The target was an SDR family oxidoreductase from Chloroflexota.

Target sequence: MRSSVSKGFFQTIEVKALNNRVALITGAGRRGGIGAAIALTLAQRGAHIVISDICATQTELLAVNNPAWEELQNVAREIETCGGRALALRADVTDADSVQAMVERVRAEFGRLDILVNNAGIAISPGPVVFMPDEAWRKTLDVNATGTFLCCKYALPLMLDGERGGRVINIASIASERPKPNMAAYAASKAAVVALTRSLAQEVAMFNITVNALLPGDVETALKQWGVQLEADAKGLTYDEVYAGQIARIPLGRFAQPQDVAHMVAWLASDNANFITGQAFAVTGGREWT

Starting minibinder sequence: SILELLKKLVEEKVGGKKNLSSVEFFSAIREVIEELSELSSDEDANLKQVDVYVGDFDDNVHYRTVESPSGKVYVIVYAQDTGRFVVRQLN

All structures and binding outcomes described here were predicted by computation, and none was measured.

## Round 1: V23I and F26Y

V23I and F26Y altered the binder's second helix, where Val23 and Phe26 lay against target Pro128 and Phe131, with Phe26 also meeting Gly127. The variant ranked level with the starting design, which remained the parent, the best design so far. Ile23 additionally reached target Val130, and Tyr26 hydrogen-bonded to the backbone of target Pro126. These added contacts brought no evident benefit, perhaps because the original pair already covered the nonpolar patch adequately.

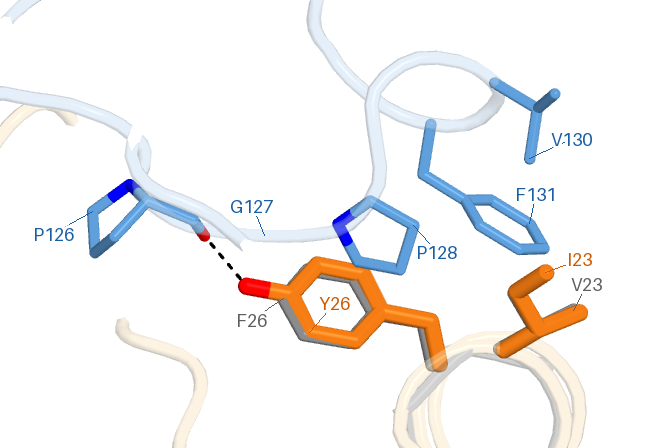
V23I and F26Y, with old side chains in gray, new ones in orange, and target Pro126, Gly127, Pro128, Val130 and Phe131 in blue. In every panel, a dashed line is a polar contact in that particular model; only those that persist from model to model count as bonds in the text.

## Round 2: S22Y and A79W

S22Y replaced a second-helix serine that touched target Pro128 and hydrogen-bonded to Asn182, while A79W replaced a second-strand alanine resting on target Ala234 and Lys235. The pair ranked far worse and was discarded. No reliable bound arrangement emerged, so new contacts could not be assigned. An aromatic ring may have been too large for either site, or for both.

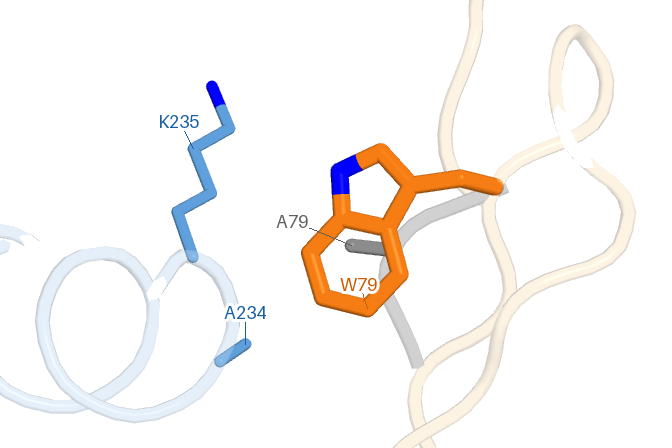
A79W beside target Ala234 and Lys235.

## Round 3: S27N and D58E

S27N changed a second-helix residue that grazed target Phe131. D58E lengthened a loop aspartate that formed salt bridges with target Lys235 and Arg249, and a backbone hydrogen bond with the similarly charged Glu231. Predicted affinity hardly moved, and the parent stayed. Asn27 remained peripheral. Glu58 kept the backbone bond and the bridge to target Arg249 and touched Gln246; losing the Lys235 bridge may have offset its escape from the charge of Glu231.

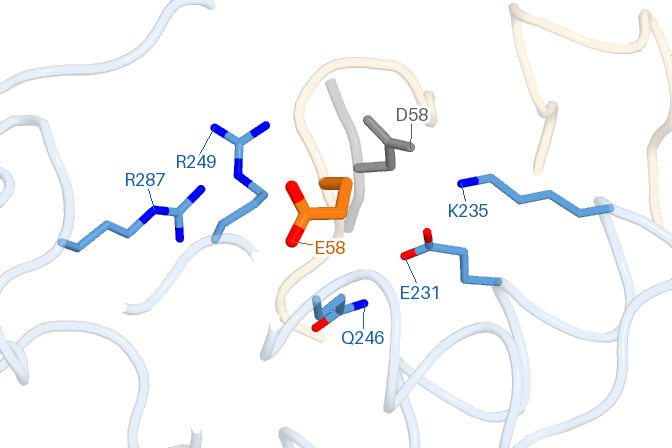
D58E among target Glu231, Lys235, Gln246 and Arg249.

## Round 4: R30D and D58S

R30D reversed the charge of a second-helix arginine lying on target Phe131, and D58S removed the loop carboxylate near target Glu231, Lys235 and Arg249. Together they were predicted to stabilize the complex, and both entered the parent. Asp30 only brushed target Phe131. Ser58 gave up the salt bridges but kept the backbone bond to target Glu231 and added a side-chain hydrogen bond to it. Either that pairing or the loss of Arg30 could have helped, and the round did not separate them.

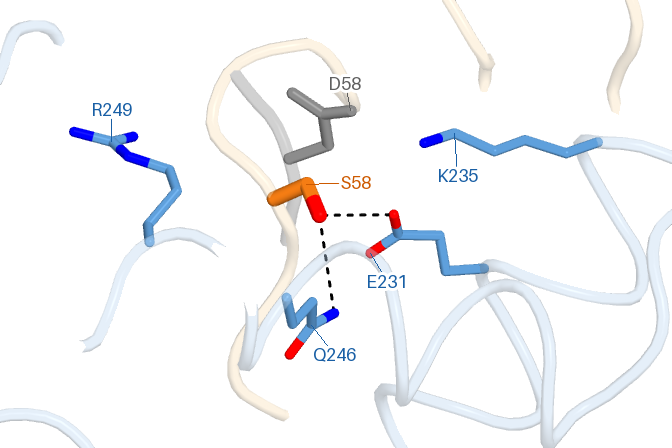
D58S with target Glu231, Lys235, Gln246 and Arg249.

## Round 5: Y63W and R88M

Y63W enlarged a first-strand ring touching target Pro126, and R88M replaced a third-strand arginine salt-bridged to target Asp233. The ranking was essentially unchanged, so neither was kept. Trp63 still met the proline, while Met88 leaned on target Trp226. This nonpolar contact plausibly compensated for the lost ion pair.

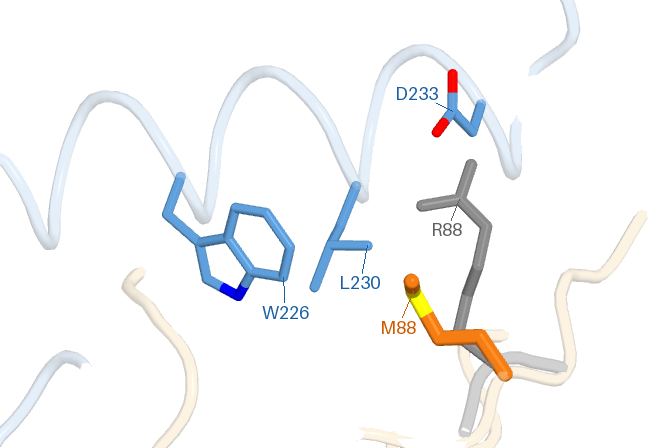
R88M near target Trp226, Leu230 and Asp233.

## Round 6: F26V and D51K

F26V shrank the helical residue covering target Gly127, Pro128 and Phe131. D51K replaced a loop aspartate that touched target Ile124 and Ala136 and hydrogen-bonded to Ser125. The combination was expected to reduce affinity and was dropped. Val26 no longer reached target Gly127, and Lys51 exchanged the hydrogen bond for a salt bridge with target Glu135. The new bridge apparently could not make up for the missing ring, the missing hydrogen bond, or both.

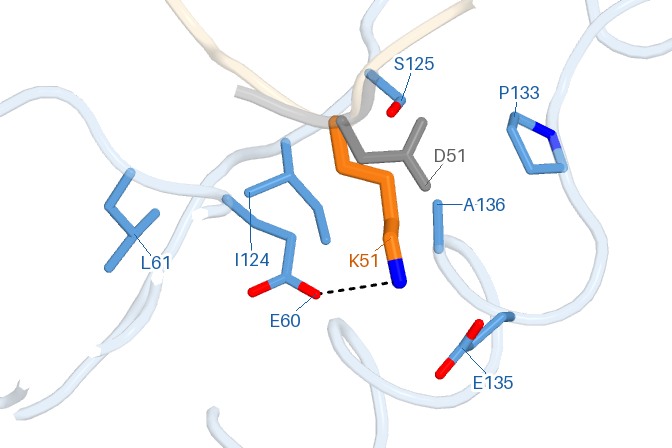
D51K with target residues including Ile124, Ser125, Glu135 and Ala136.

## Round 7: V77F

V77F placed a ring on the second strand, where valine had touched target Ala234. This single mutation ranked worse, and valine was retained. Phe77 contacted both Leu230 and Ala234 of the target, while binder Asp56 lost its contact with target Lys224. A bulky group between the strand and the target helix may have disturbed their fit despite reaching farther.

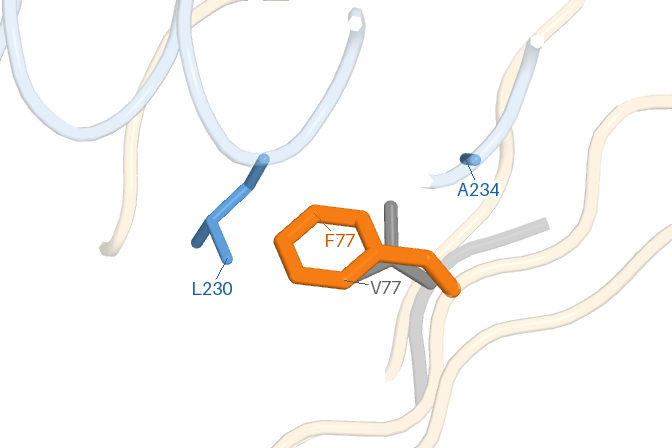
V77F opposite target Leu230 and Ala234.

## Round 8: R84K

R84K preserved the positive charge of a third-strand residue resting against target Lys235. It ranked alongside the parent and was not adopted. Lys84 only skimmed target Ala234 and Lys235, suggesting that the arginine's contact contributed little in this parent. Binder Asp56 again parted from target Lys224, so that loss alone probably did not explain the previous round.

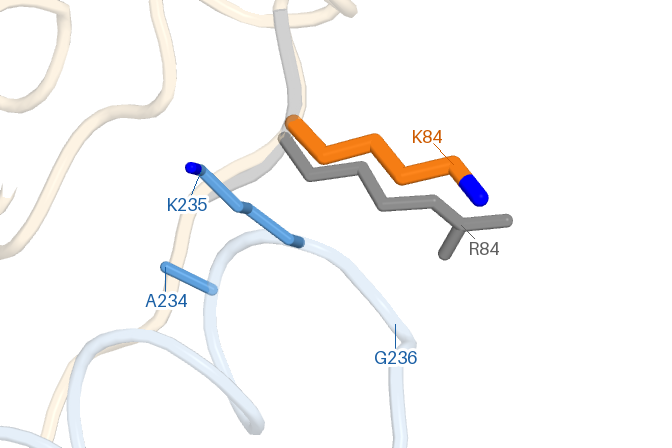
R84K near target Ala234, Lys235 and Gly236.

## Round 9: D56E and R84K

D56E extended a loop aspartate that touched target Lys224 and sat near the like charge of Asp218; R84K again replaced the arginine against target Lys235. No appreciable change in stability was predicted, and the parent stood. Glu56 formed a salt bridge with target Lys224 but remained near Asp218, so attraction and repulsion may have roughly balanced. Lys84 again made only marginal contact.

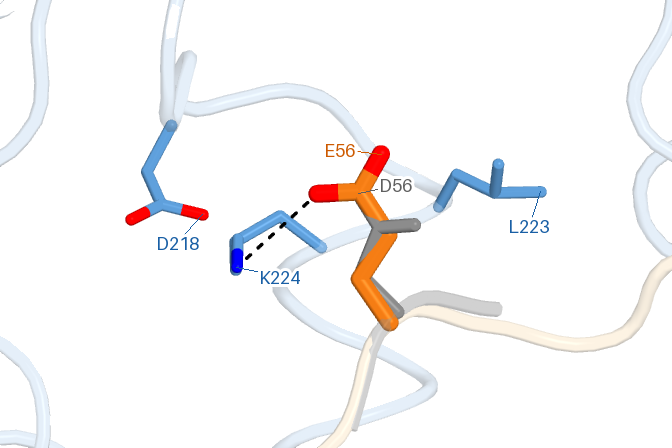
D56E with target Asp218, Leu223 and Lys224.

## Round 10: V14L and Y63F

V14L altered a first-helix residue with no lasting target contact, and Y63F removed the hydroxyl from the ring on target Pro126. The variant ranked neither better nor worse and was set aside. Leu14 stayed out of the interface, and Phe63 preserved the proline contact, which suggested that the hydroxyl was dispensable.

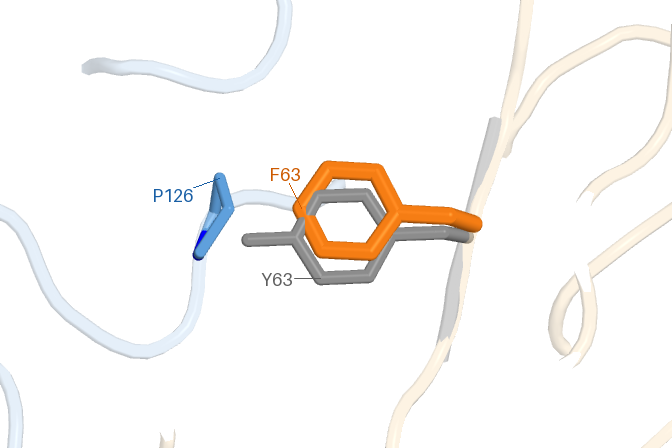
Y63F beside target Pro126.

## Round 11: S58D and A79D

S58D restored aspartate in place of the loop serine hydrogen-bonded to target Glu231, and A79D put a charge on the strand position touching target Ala234 and Lys235. Expected affinity stayed about the same, leaving the parent in place. Asp58 kept its backbone bond and regained both the bridge to target Lys235 and the repulsive proximity to Glu231. Asp79 touched only target Lys235. Either the mutations compensated for each other, or Ser58 mattered less in round 4 than its hydrogen bonding suggested.

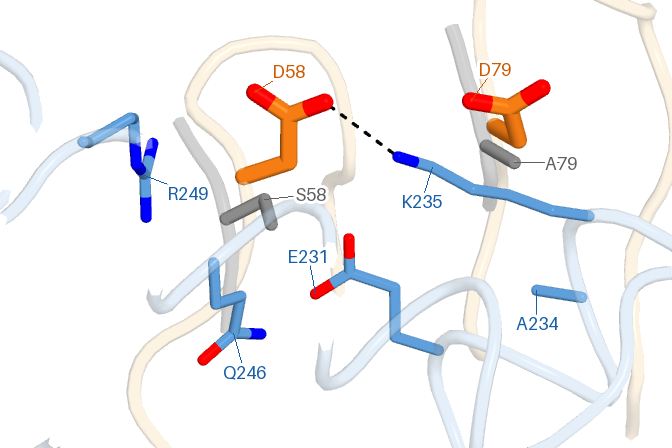
S58D and A79D with target Glu231, Ala234, Lys235, Gln246 and Arg249.

## Round 12: V23I and V52P

V23I enlarged the helical valine that touched target Pro128 in this parent, and V52P replaced a loop valine against target Leu62 and Ala63. The pair made little difference to the ranking and was not carried forward. Ile23 spread onto target Val130 and Phe131, whereas Pro52 merely grazed target Leu61. Since Ile23 had also appeared in a neutral pair in round 1, both substitutions may simply have been tolerated.

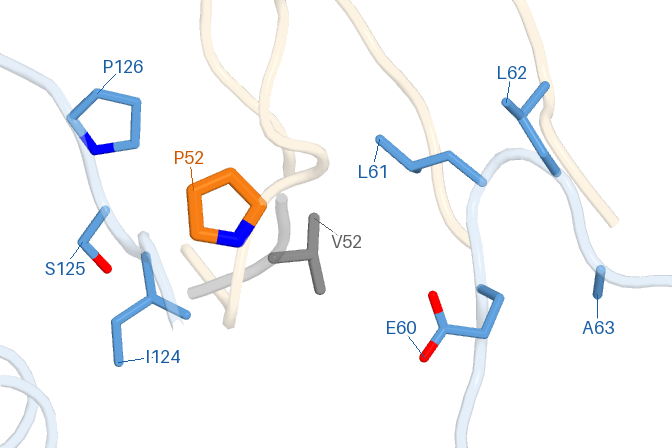
V52P with target residues including Leu61, Leu62 and Ala63.

## Round 13: D30E

D30E added a methylene to the second-helix aspartate at the edge of target Phe131. The complex was predicted to be about as stable as before, and Asp30 stayed. Glu30 made fuller contact with the ring, but touching it from this position appeared to be worth little.

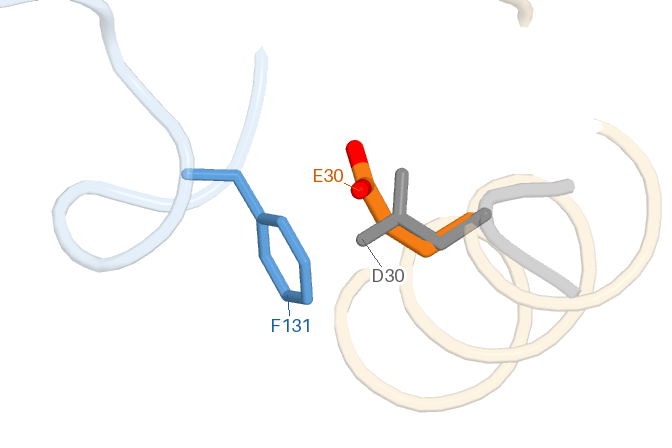
D30E next to target Phe131.

## Round 14: V86I

V86I enlarged a third-strand valine lying against target Asp233 and Ala234. The mutation was expected to enhance affinity, and the variant became the parent. Ile86 kept the same partners, while binder Val54 gained contact with target Trp226. The extra carbon probably improved the fit against the target helix while preserving the β-branching that suits a strand.

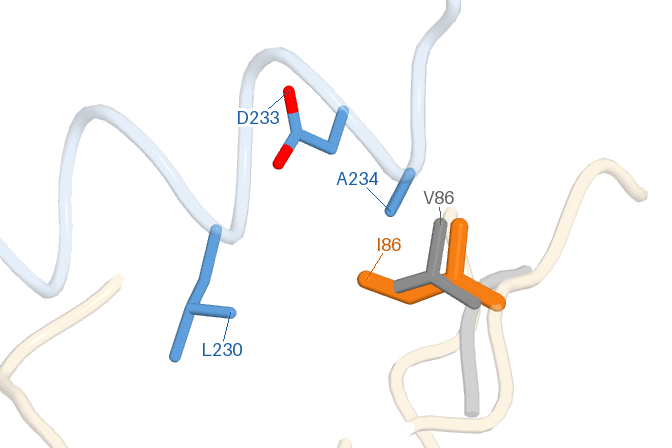
V86I opposite target Leu230, Asp233 and Ala234.

## Round 15: Y63W

Y63W, this time alone, replaced the first-strand tyrosine on target Pro126. It ranked on a par with the parent, which kept tyrosine. Trp63 maintained the proline contact, although binder Val54 lost touch with target Leu230. Proline stacks readily against aromatic faces, which may explain why tyrosine, phenylalanine and tryptophan all served.

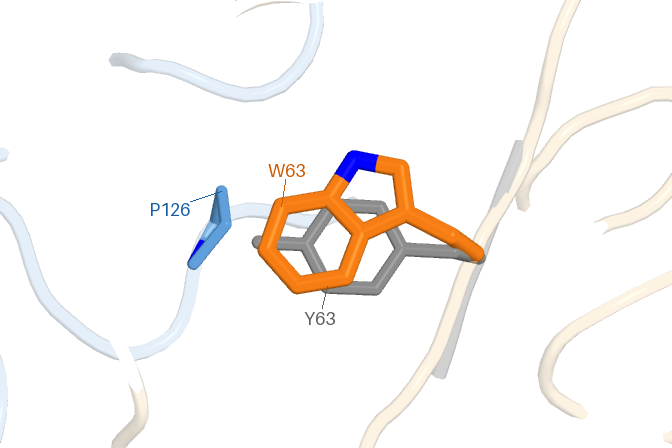
Y63W beside target Pro126.

## Round 16: V50S

V50S put a small polar residue in place of a loop valine that scarcely reached target Ser125. The variant ranked better and took over as the parent. Ser50 engaged target Ser125 through a backbone hydrogen bond. Removing the branched side chain may have let the binder loop settle into a better geometry against the target loop.

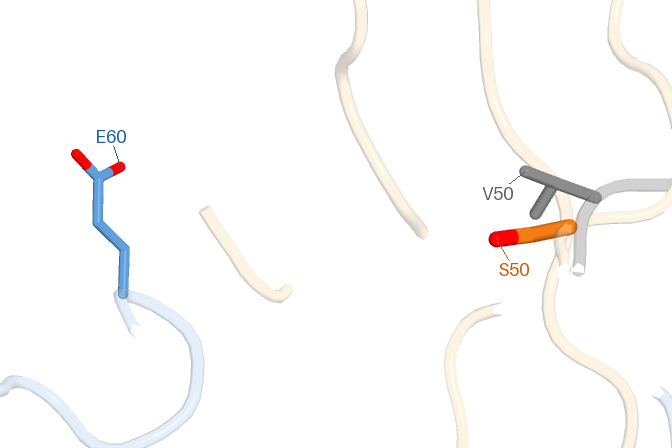
V50S with target Glu60.

## Round 17: D56S and A79L

D56S removed the loop charge near target Asp218, and A79L enlarged the strand alanine against target Lys235. The pair was predicted to destabilize the complex severely and was rejected. Ser56 hydrogen-bonded to target Lys224, Leu79 touched target Ala234 and Lys235, and binder Asp51 gained a backbone bond with target Ser125. However, binder Asn60 lost its hydrogen bond to target Lys235, and binder Arg84 lost its hold on that lysine and on the Ala234 backbone. Crowding by leucine was a plausible cause, echoing round 2, although D56S could not be excluded.

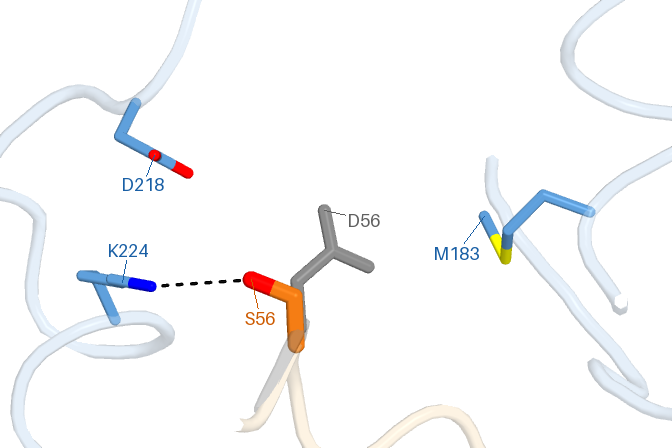
D56S near target Met183, Asp218 and Lys224.

## The resulting design

The best design came from round 16. It carried R30D, V50S, D58S and V86I, ranked far better than the start, and had a confidently predicted interface.

Final sequence: SILELLKKLVEEKVGGKKNLSSVEFFSAIDEVIEELSELSSDEDANLKQSDVYVGDFSDNVHYRTVESPSGKVYVIVYAQDTGRFIVRQLN

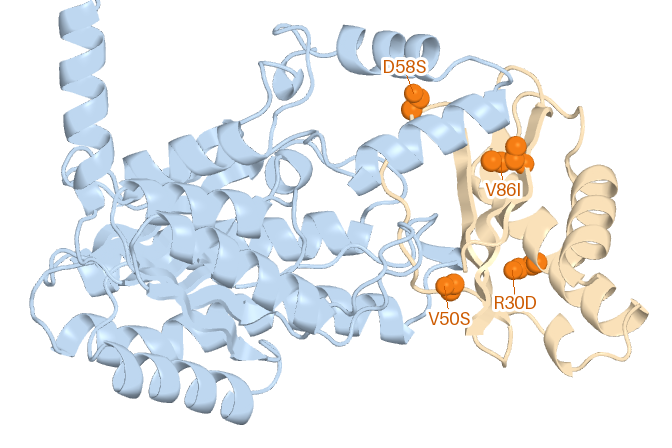
The whole final complex, with the target in pale blue, the binder in pale orange, and side chains that differ from the start as orange spheres.

## What the predictions favored

The predictions favored a largely nonpolar surface supported by hydrogen bonds. Binder Val23 and Phe26 covered target Pro128 and Phe131, and any of the aromatic rings tried at binder position 63 suited target Pro126. Binder Tyr53, Val54, Phe57, Val77 and Ile86 lined the target helix from Leu223 to Ala234. Size mattered along this helix: isoleucine outranked valine at binder position 86, while valine outranked phenylalanine at 77.

Among the polar positions, serine was preferred to valine at binder position 50, where it joined Asp51 in bonding to target Ser125. Binder Asp30 and Ser58 were favored as a pair, with their separate contributions unresolved.

Besides a ring at binder position 77, the predictions argued against large hydrophobic residues at 79, where aspartate was tolerated, and for caution with S22Y, F26V, D51K and D56S. Apart from V77F, these warnings rested on paired mutations. Extra contacts or salt bridges did not reliably improve the ranking, and the gains traceable to single mutations came from modest changes in side-chain size and polarity.